User: A tyrosine juts from a helix of my target, an HTH luxR-type domain-containing protein from Eggerthellaceae, and a 94-residue minibinder is designed to sit against it.

The target sequence: MCGGGFARNAVDEAAAAYGLTPRERDVLALLLQGRDGMAIHRLLGISYNTVKTHLKHIYGKCGVASRQQLVSLVHGDSGLLSA

The starting binder: SMSIVEEVKRRALEVFRENIGRLRSREDVERVYREIERIAREILRERPYSRREREEAFEIAKVFKSELSFFLEIRGRITPEDHIRDLEEFLGLR

The predicted pose of the binder on its target:
């Protein structure tokens, strides 16, 4: 519980809890690694606009409106994380 | 010491900030995008640049077109000020 396997599972747990598609999960993973938007679109081989479309859907599914809110939700530092 | 690419990003963000309060439509996105593209051309004229720097400058203008469109879709969900802060972080400028 105290961190070993949890870090690798946080993205998978959030994806399951909020119904993220595989591509949305990939965007989330890179965001949590601290990658900026330019890096994300290059690493995934998709357009920048497509990254923003995925981000819009992630935000809607998770009930957040910013990257900071999303990161806080997934890491659970403001309360209990259901994922 | 600021690179061409960094200067384009920072000036494009300034244009974004100046216009988000009245961004209403796809036509507004296109108008602001053209302004950012014009600014990229101005910056390129001011000093020598490589082919890569030119390509990156116009790529940044297109990135900001995508960001303007994104703002139009989520406007009202957070304040413009919080959106700008989020954008700065997403582009690696903060």
């Amino acid at each position: 519980m105290c961190g070993g396997g949890f870090a690798r599972n946080a993205v998978d747990e959030a994806a399951a809890a909020y119904g993220l598609t595989p591509r949305e999960r990939d965007v989330l993973a890179l965001l949590l690694q601290g990658r900026d938007g330019m890096a994300i679109h290059r690493l995934l081989g998709i357009s920048y606009n497509t990254v923003k479309t995925h981000l819009k859907h992630i935000y809607g599914k998770c009930g957040v409106a910013s990257r900071q809110q999303l990161v806080s939700l997934v890491h659970g530092d403001s309360g209990l994380l259901s994922a | 010491s600021m690179s061409i690419v960094e200067e384009v990003k920072r000036r494009a963000l300034e244009v974004f900030r100046e216009n988000i309060g009245r961004l209403r439509s796809r036509e507004d996105v296109e108008r602001v995008y053209r302004e950012i593209e014009r600014i990229a051309r101005e910056i390129l004229r001011e000093r020598p640049y490589s082919r890569r720097e030119r390509e990156e400058a116009f790529e940044i203008a297109k990135v900001f077109k995508s960001e303007l469109s994104f703002f139009l879709e989520i406007r009202g969900r957070i304040t413009p000020e919080d959106h700008i802060r989020d954008l700065e972080e997403f582009l690696g400028l903060r």

How do the two meet?

Model: That tyrosine is the target's Tyr48. Binder helices 3 and 4 cover it and its neighbours Lys52 and Leu55, reaching the target's Arg42 on one side and Arg67 on the other. All structures and changes in binding here are computational predictions, not observations. Each trial mutates the parent, meaning the best binder so far.

User: The first trial combines Glu59→Tyr and Phe70→Leu in helix 3. Would it bind better or worse than the parent?

Model: Far worse, by prediction. Glu59 touches the target's Met38, hydrogen-bonds to His41 and forms a salt bridge with Arg42, while Phe70 rests against the target's Lys52, Leu55, Lys56 and Tyr59. The variant has no reliable placement. Losing either the charge or the broad ring could be responsible.

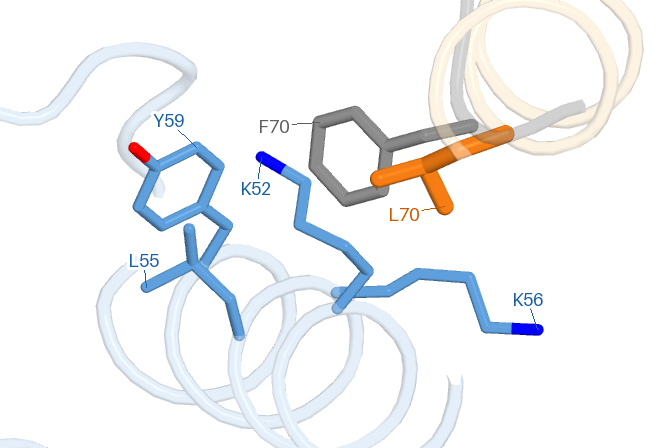
Phe70→Leu, overlaid on the parent's pose near Lys52, Leu55, Lys56 and Tyr59, with the old side chain gray, the new one orange and target residues blue. These views use one predicted model apiece and draw its polar contacts as dashes; some don't hold up in repeat predictions, and the text doesn't count them.

User: Where does Phe90→Leu with Gly92→Asp stand?

Model: Far behind the parent in predicted binding. Phe90, in helix 4, nestles among the target's Leu31, Gly37, Tyr48, Lys52 and Leu55, with a backbone hydrogen bond to Gly37. Loop residue Gly92 grazes the target's Asp36. The variant's position is uncertain; leucine may underfill the pocket, or the neighbouring aspartates may repel.

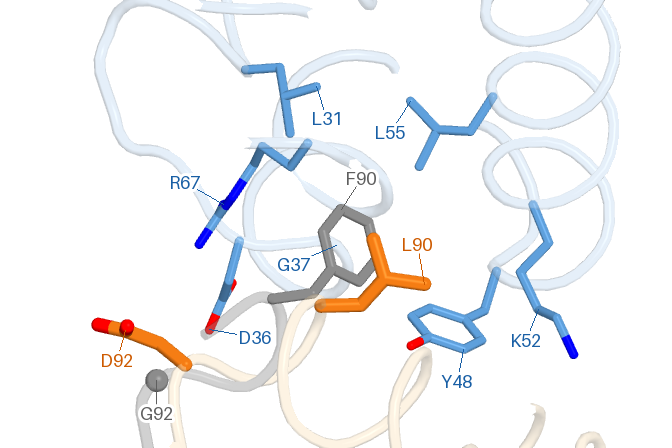
Phe90→Leu and Gly92→Asp near the target's Leu31, Asp36, Gly37 and Tyr48.

User: What do Glu73→Asp and Asp86→Leu do to affinity?

Model: They reduce predicted affinity sharply. Glu73 in helix 3 forms a salt bridge with the target's Lys56, but the shorter aspartate holds no lasting contact. Asp86 in helix 4 hydrogen-bonds to the backbone of the target's Arg67; leucine cannot, and lies against the target's Lys52 and Lys56 as the binder shifts. Both polar anchors go together, so neither can be singled out.

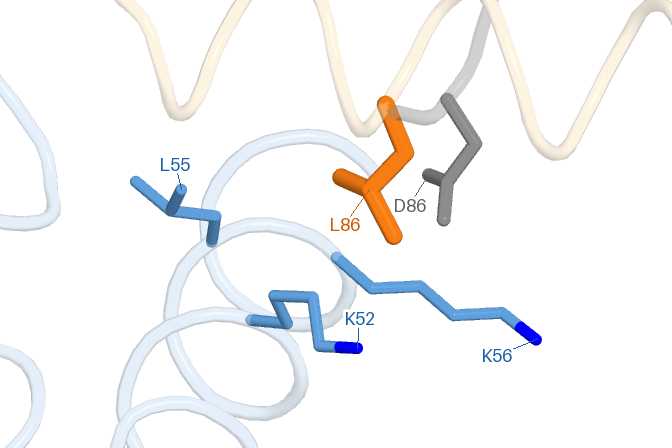
Asp86→Leu near the target's Lys52, Leu55 and Lys56, with the parent overlaid on the new pose.

User: Would Glu89→Pro, in helix 4, bind better or worse?

Model: Better, the model predicts. Glu89's salt bridge with the target's Arg67 goes, and proline only brushes that arginine and Asp36. The binder's Asp86 takes over the bridge and adds a hydrogen bond to the backbone of the target's Gln68, which may outweigh binder Glu59 losing touch with the target's Met38 and His41. This variant becomes the parent.

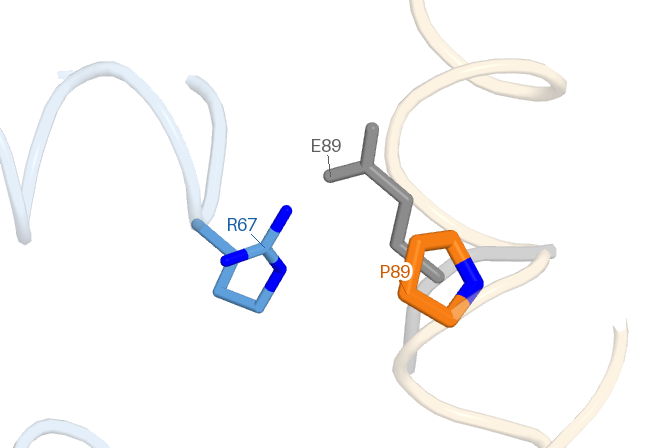
Glu89→Pro beside the target's Arg67.

User: Where does Asp86→Asn with Pro89→Asp stand against this new parent?

Model: Far behind in the prediction. Uncharged Asn86 keeps none of the aspartate's hold on the target's Ser66, Arg67 and Gln68. Asp89 instead hydrogen-bonds to the target's Tyr59 and Arg67 backbone, and the binder shifts, its Ser66 leaving the target's Asn49. The acid seems better placed at 86, though losing proline may also matter.

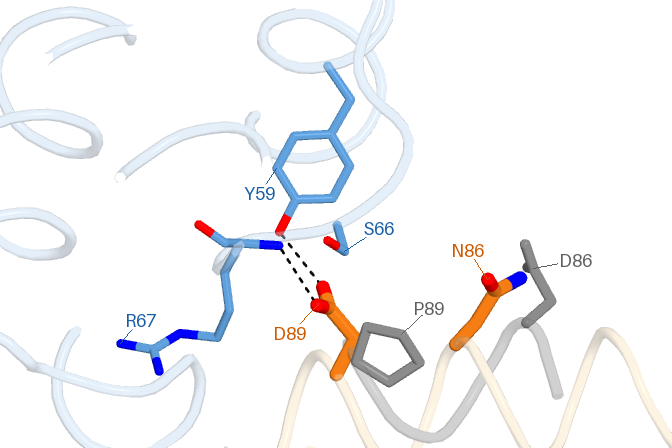
Asp86→Asn and Pro89→Asp near the target's Tyr59, Ser66 and Arg67, with the parent overlaid on the new pose.

User: What does Phe90→Leu alone do to affinity?

Model: It cuts predicted affinity heavily, with no help from Gly92→Asp. No dependable binding arrangement emerges. Leucine is hydrophobic too, but probably lacks the size and flat face to span the space between the target's Leu31, Tyr48 and Leu55.

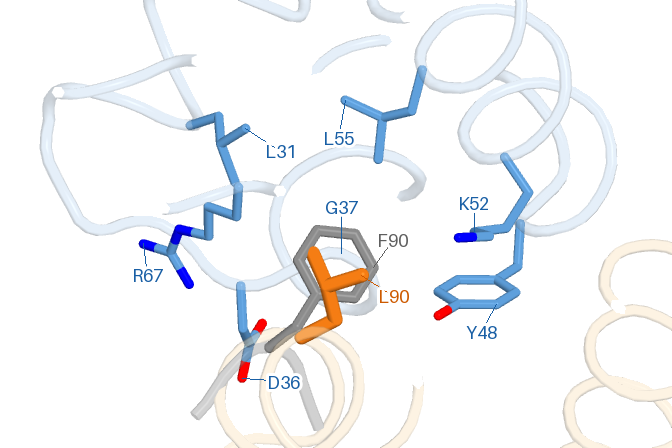
Phe90→Leu among the target's Leu31, Gly37, Tyr48, Lys52 and Leu55.

User: Would Phe70→Leu with Asp86→His bind better or worse?

Model: Much worse, as computed, and the model cannot settle where it sits. The pair removes both the ring beside the target's Leu55 and Tyr59 and the acid paired with Arg67. Both trials containing Leu70 fare badly, but neither isolates it.

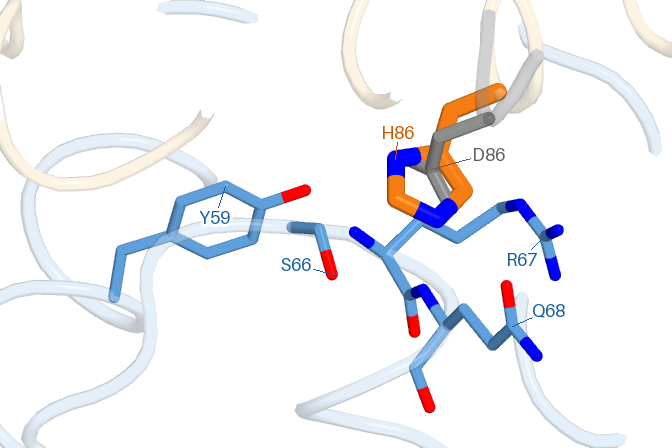
Asp86→His, overlaid on the parent's pose near the target's Tyr59, Ser66, Arg67 and Gln68.

User: Where does Phe90→Tyr stand?

Model: Far behind the parent in modelled binding, with no trustworthy pose. Tyrosine keeps the ring but adds a hydroxyl, which may find neither room nor a partner near the target's Leu31 and Gly37. Together with the leucine result, this suggests a pocket selective for shape.

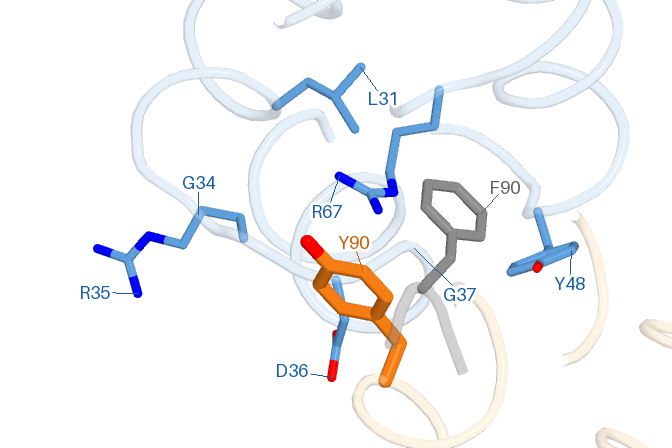
Phe90→Tyr, overlaid on the parent's pose near the target's Leu31, Asp36, Gly37 and Tyr48.

User: What does Val63→Lys, in helix 3, do to affinity?

Model: It lowers it greatly in the prediction. Val63 offers a compact, nonpolar surface to the target's Tyr48. The lysine variant cannot be positioned with confidence, plausibly because a long, charged side chain is hard to accommodate so near that ring.

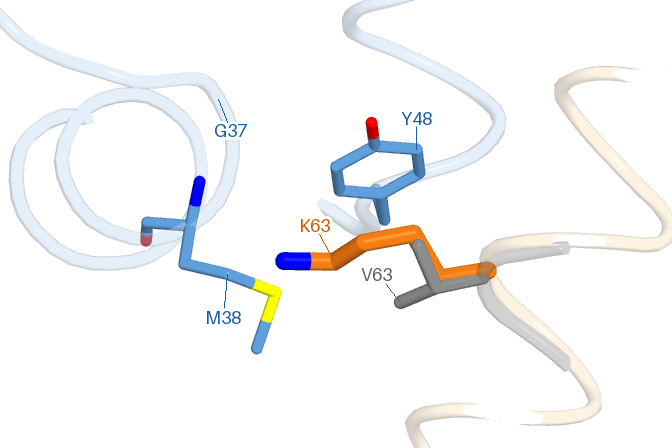
Val63→Lys, overlaid on the parent's pose near the target's Gly37, Met38 and Tyr48.

User: Would Glu59→Asp bind better or worse?

Model: Neither; predicted binding is about the same. The shorter acid gives up the salt bridge to the target's Arg42 and makes no consistent contact, so that bridge appears dispensable. The parent keeps Glu59.

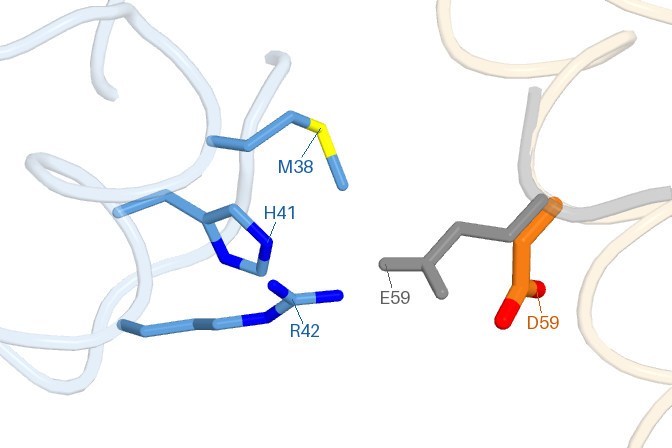
Glu59→Asp near the target's Met38, His41 and Arg42.

User: Where does Val63→Ala with Leu91→Val stand?

Model: Ahead of the parent in predicted binding. Ala63 still meets the target's Tyr48. In helix 4, Leu91 lightly touches the target's Asp36 and Tyr48, whereas valine skims only Tyr48. Smaller side chains might ease crowding, but the contacts do not explain the gain or show which mutation supplies it. Both carry forward into the new parent.

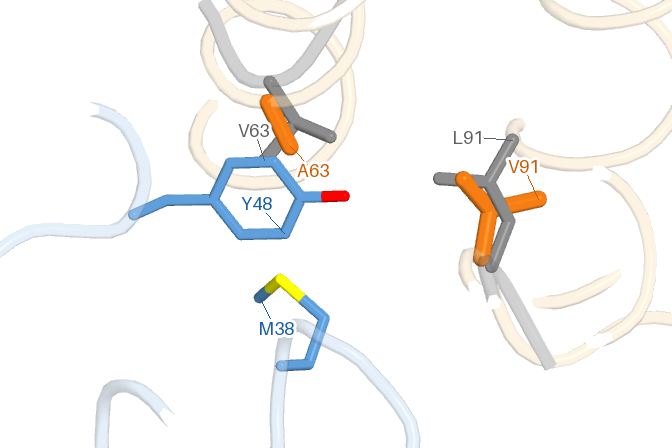
Val63→Ala and Leu91→Val near the target's Met38 and Tyr48.

User: What does Glu67→Leu, in helix 3, do to affinity?

Model: Predicted affinity drops steeply. Glu67 lies along the target's Tyr48 and Lys52, hydrogen-bonding to the first and forming a salt bridge with the second. Leucine can make neither bond, which may be why the variant finds no convincing position.

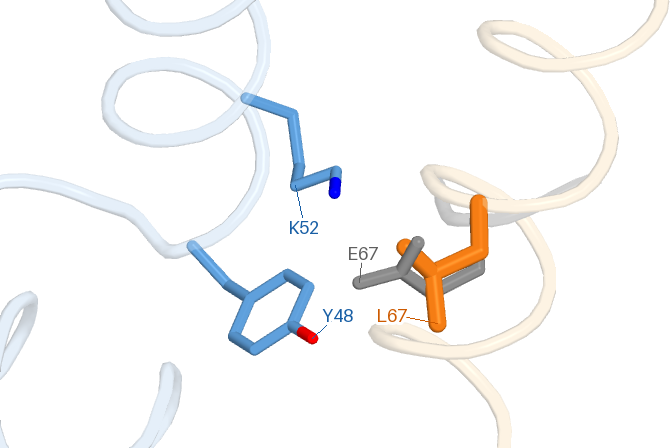
Glu67→Leu, overlaid on the parent's pose beside the target's Tyr48 and Lys52.

User: Would Phe90→Val bind better or worse?

Model: Far worse, according to the model, which leaves its placement unresolved. Short, branched valine probably cannot reach across to the target's Leu31 and Leu55 as phenylalanine does, and it also suits a helix less well.

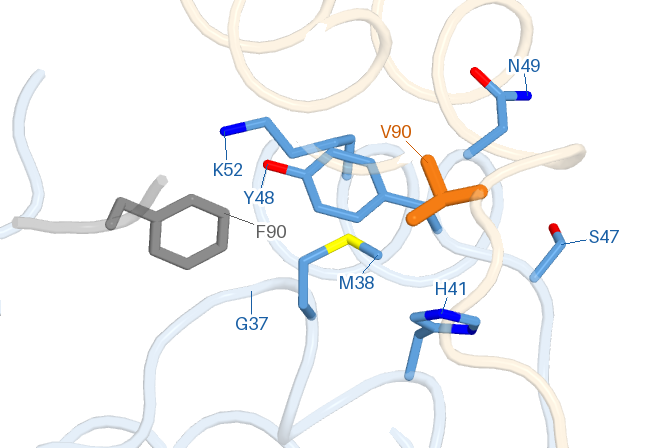
Phe90→Val, overlaid on the parent's pose near the target's Gly37, Tyr48 and Lys52.

User: Where does Glu67→Trp stand?

Model: Far behind the parent by prediction, without a credible pose. Tryptophan offers a large surface but no negative charge for the target's Lys52, and may crowd Tyr48. As with leucine, nonpolar bulk seems a poor substitute for the carboxylate.

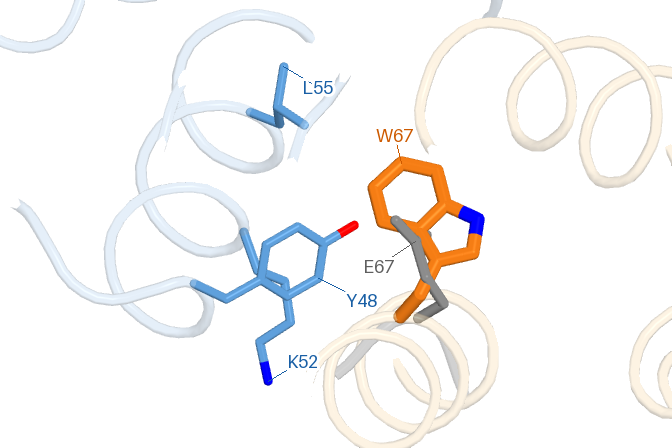
Glu67→Trp near the target's Tyr48, Lys52 and Leu55.

User: What do Arg77→Ile and Ile78→Leu do to affinity?

Model: They reduce computed affinity substantially. Arg77, in helix 3, hydrogen-bonds to the backbone of the target's Val64; isoleucine merely grazes the target's Lys56, Tyr59 and Ala65. In the following loop, Leu78 keeps Ile78's contact with Ala65 and adds Tyr59. Elsewhere, the binder's Asp86 loses its salt bridge and Phe90 parts from the target's Leu55, suggesting the disturbance spreads.

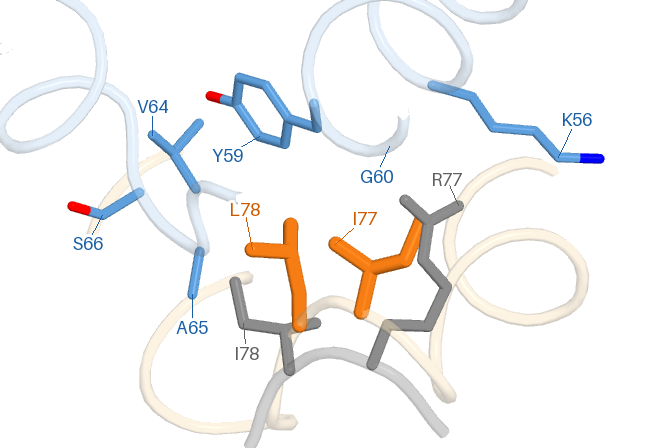
Arg77→Ile and Ile78→Leu near the target's Tyr59, Val64 and Ala65, with the parent overlaid on the new pose.

User: Would Gly92→Lys bind better or worse?

Model: Much worse, in the prediction. Glycine only skirts the target's Asp36, and although lysine could complement that acid, no secure pose results. The contacts do not explain this; the loop may need glycine's backbone freedom or its lack of a side chain.

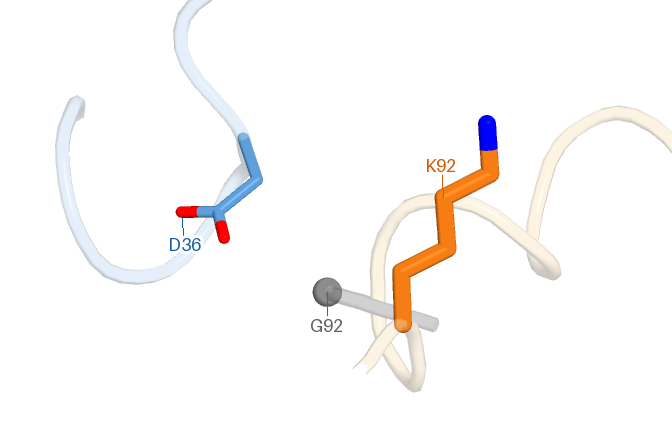
Gly92→Lys, overlaid on the parent's pose near the target's Asp36.

User: Where does Arg77→Gly with Ile78→Leu stand?

Model: Behind the parent in predicted binding, though less drastically than the Ile77 version. Glycine loses the hydrogen bond to the target's Val64, and Leu78 meets the target's Ser66 instead of Ala65. The binder's Phe90 again leaves the target's Leu55, now touching Asp36 and Arg67. Both variants lack Arg77 and carry Leu78, so either change could be the cause.

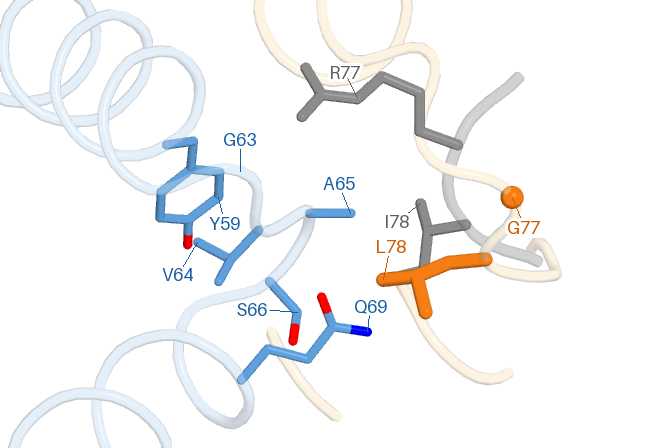
Arg77→Gly and Ile78→Leu near the target's Val64, Ala65 and Ser66.

User: What does Glu59→Lys do to affinity?

Model: It lowers predicted affinity severely and leaves the pose undetermined. Since aspartate gives up the salt bridge to the target's Arg42 without apparent cost, the likelier problem is putting a long, positive side chain beside that arginine.

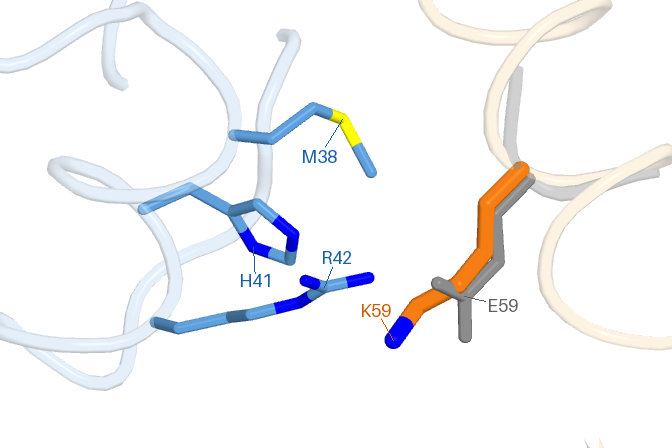
Glu59→Lys, overlaid on the parent's pose near the target's Met38, His41 and Arg42.

User: Would Glu67→Met with Pro89→Lys bind better or worse?

Model: Far worse, as modelled, with no clear placement. Methionine lacks the carboxylate that engages the target's Tyr48 and Lys52, while lysine brings positive charge near the target's Arg67. This fits the other losses at binder position 67, but the mutations' effects cannot be separated.

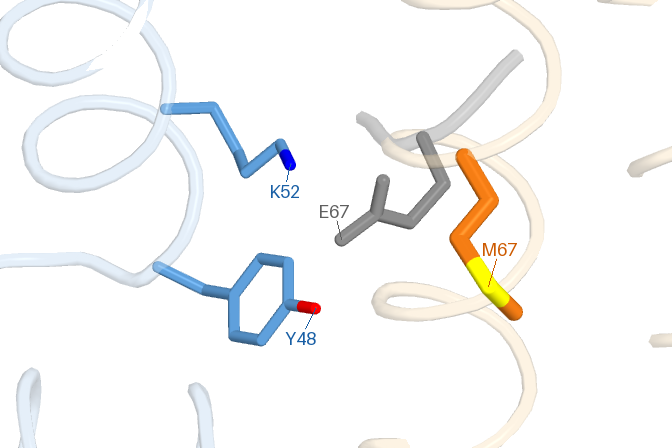
Glu67→Met, overlaid on the parent's pose beside the target's Tyr48 and Lys52.

User: Which design is best overall, and what does this target want?

Model: The best carries Val63→Ala, Glu89→Pro and Leu91→Val. It is predicted to bind far better than the starting binder, with a confidently modelled interface.

Its sequence: SMSIVEEVKRRALEVFRENIGRLRSREDVERVYREIERIAREILRERPYSRREREEAFEIAKAFKSELSFFLEIRGRITPEDHIRDLEPFVGLR

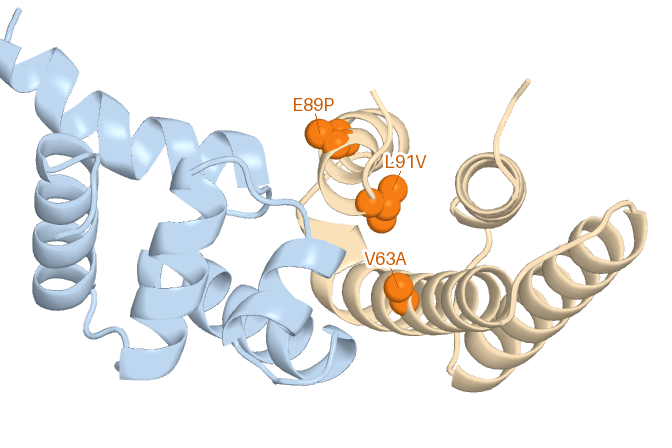
The whole final complex, with the target pale blue, the binder pale orange and side chains that differ from the start as orange spheres.

The predictions favor phenylalanine at binder position 90, filling the pocket by the target's Leu31, Tyr48 and Leu55, and glutamate at 67, engaging the target's Tyr48 and Lys52. They also favor small nonpolar side chains at binder positions 63 and 91, proline at 89, glycine at 92 and an acid at 59, where either length serves.

Other supports are changed only in pairs, so their individual importance is less certain: Phe70 against the target's Leu55 and Tyr59, Glu73 paired with the target's Lys56, Arg77 and Ile78 on the target's Val64 and Ala65, and Asp86 holding the target's Arg67 and Gln68.

The predictions argue against lysine at binder positions 59, 63 or 92, nonpolar replacements for Glu67, and shrinking Phe90 or giving it a hydroxyl.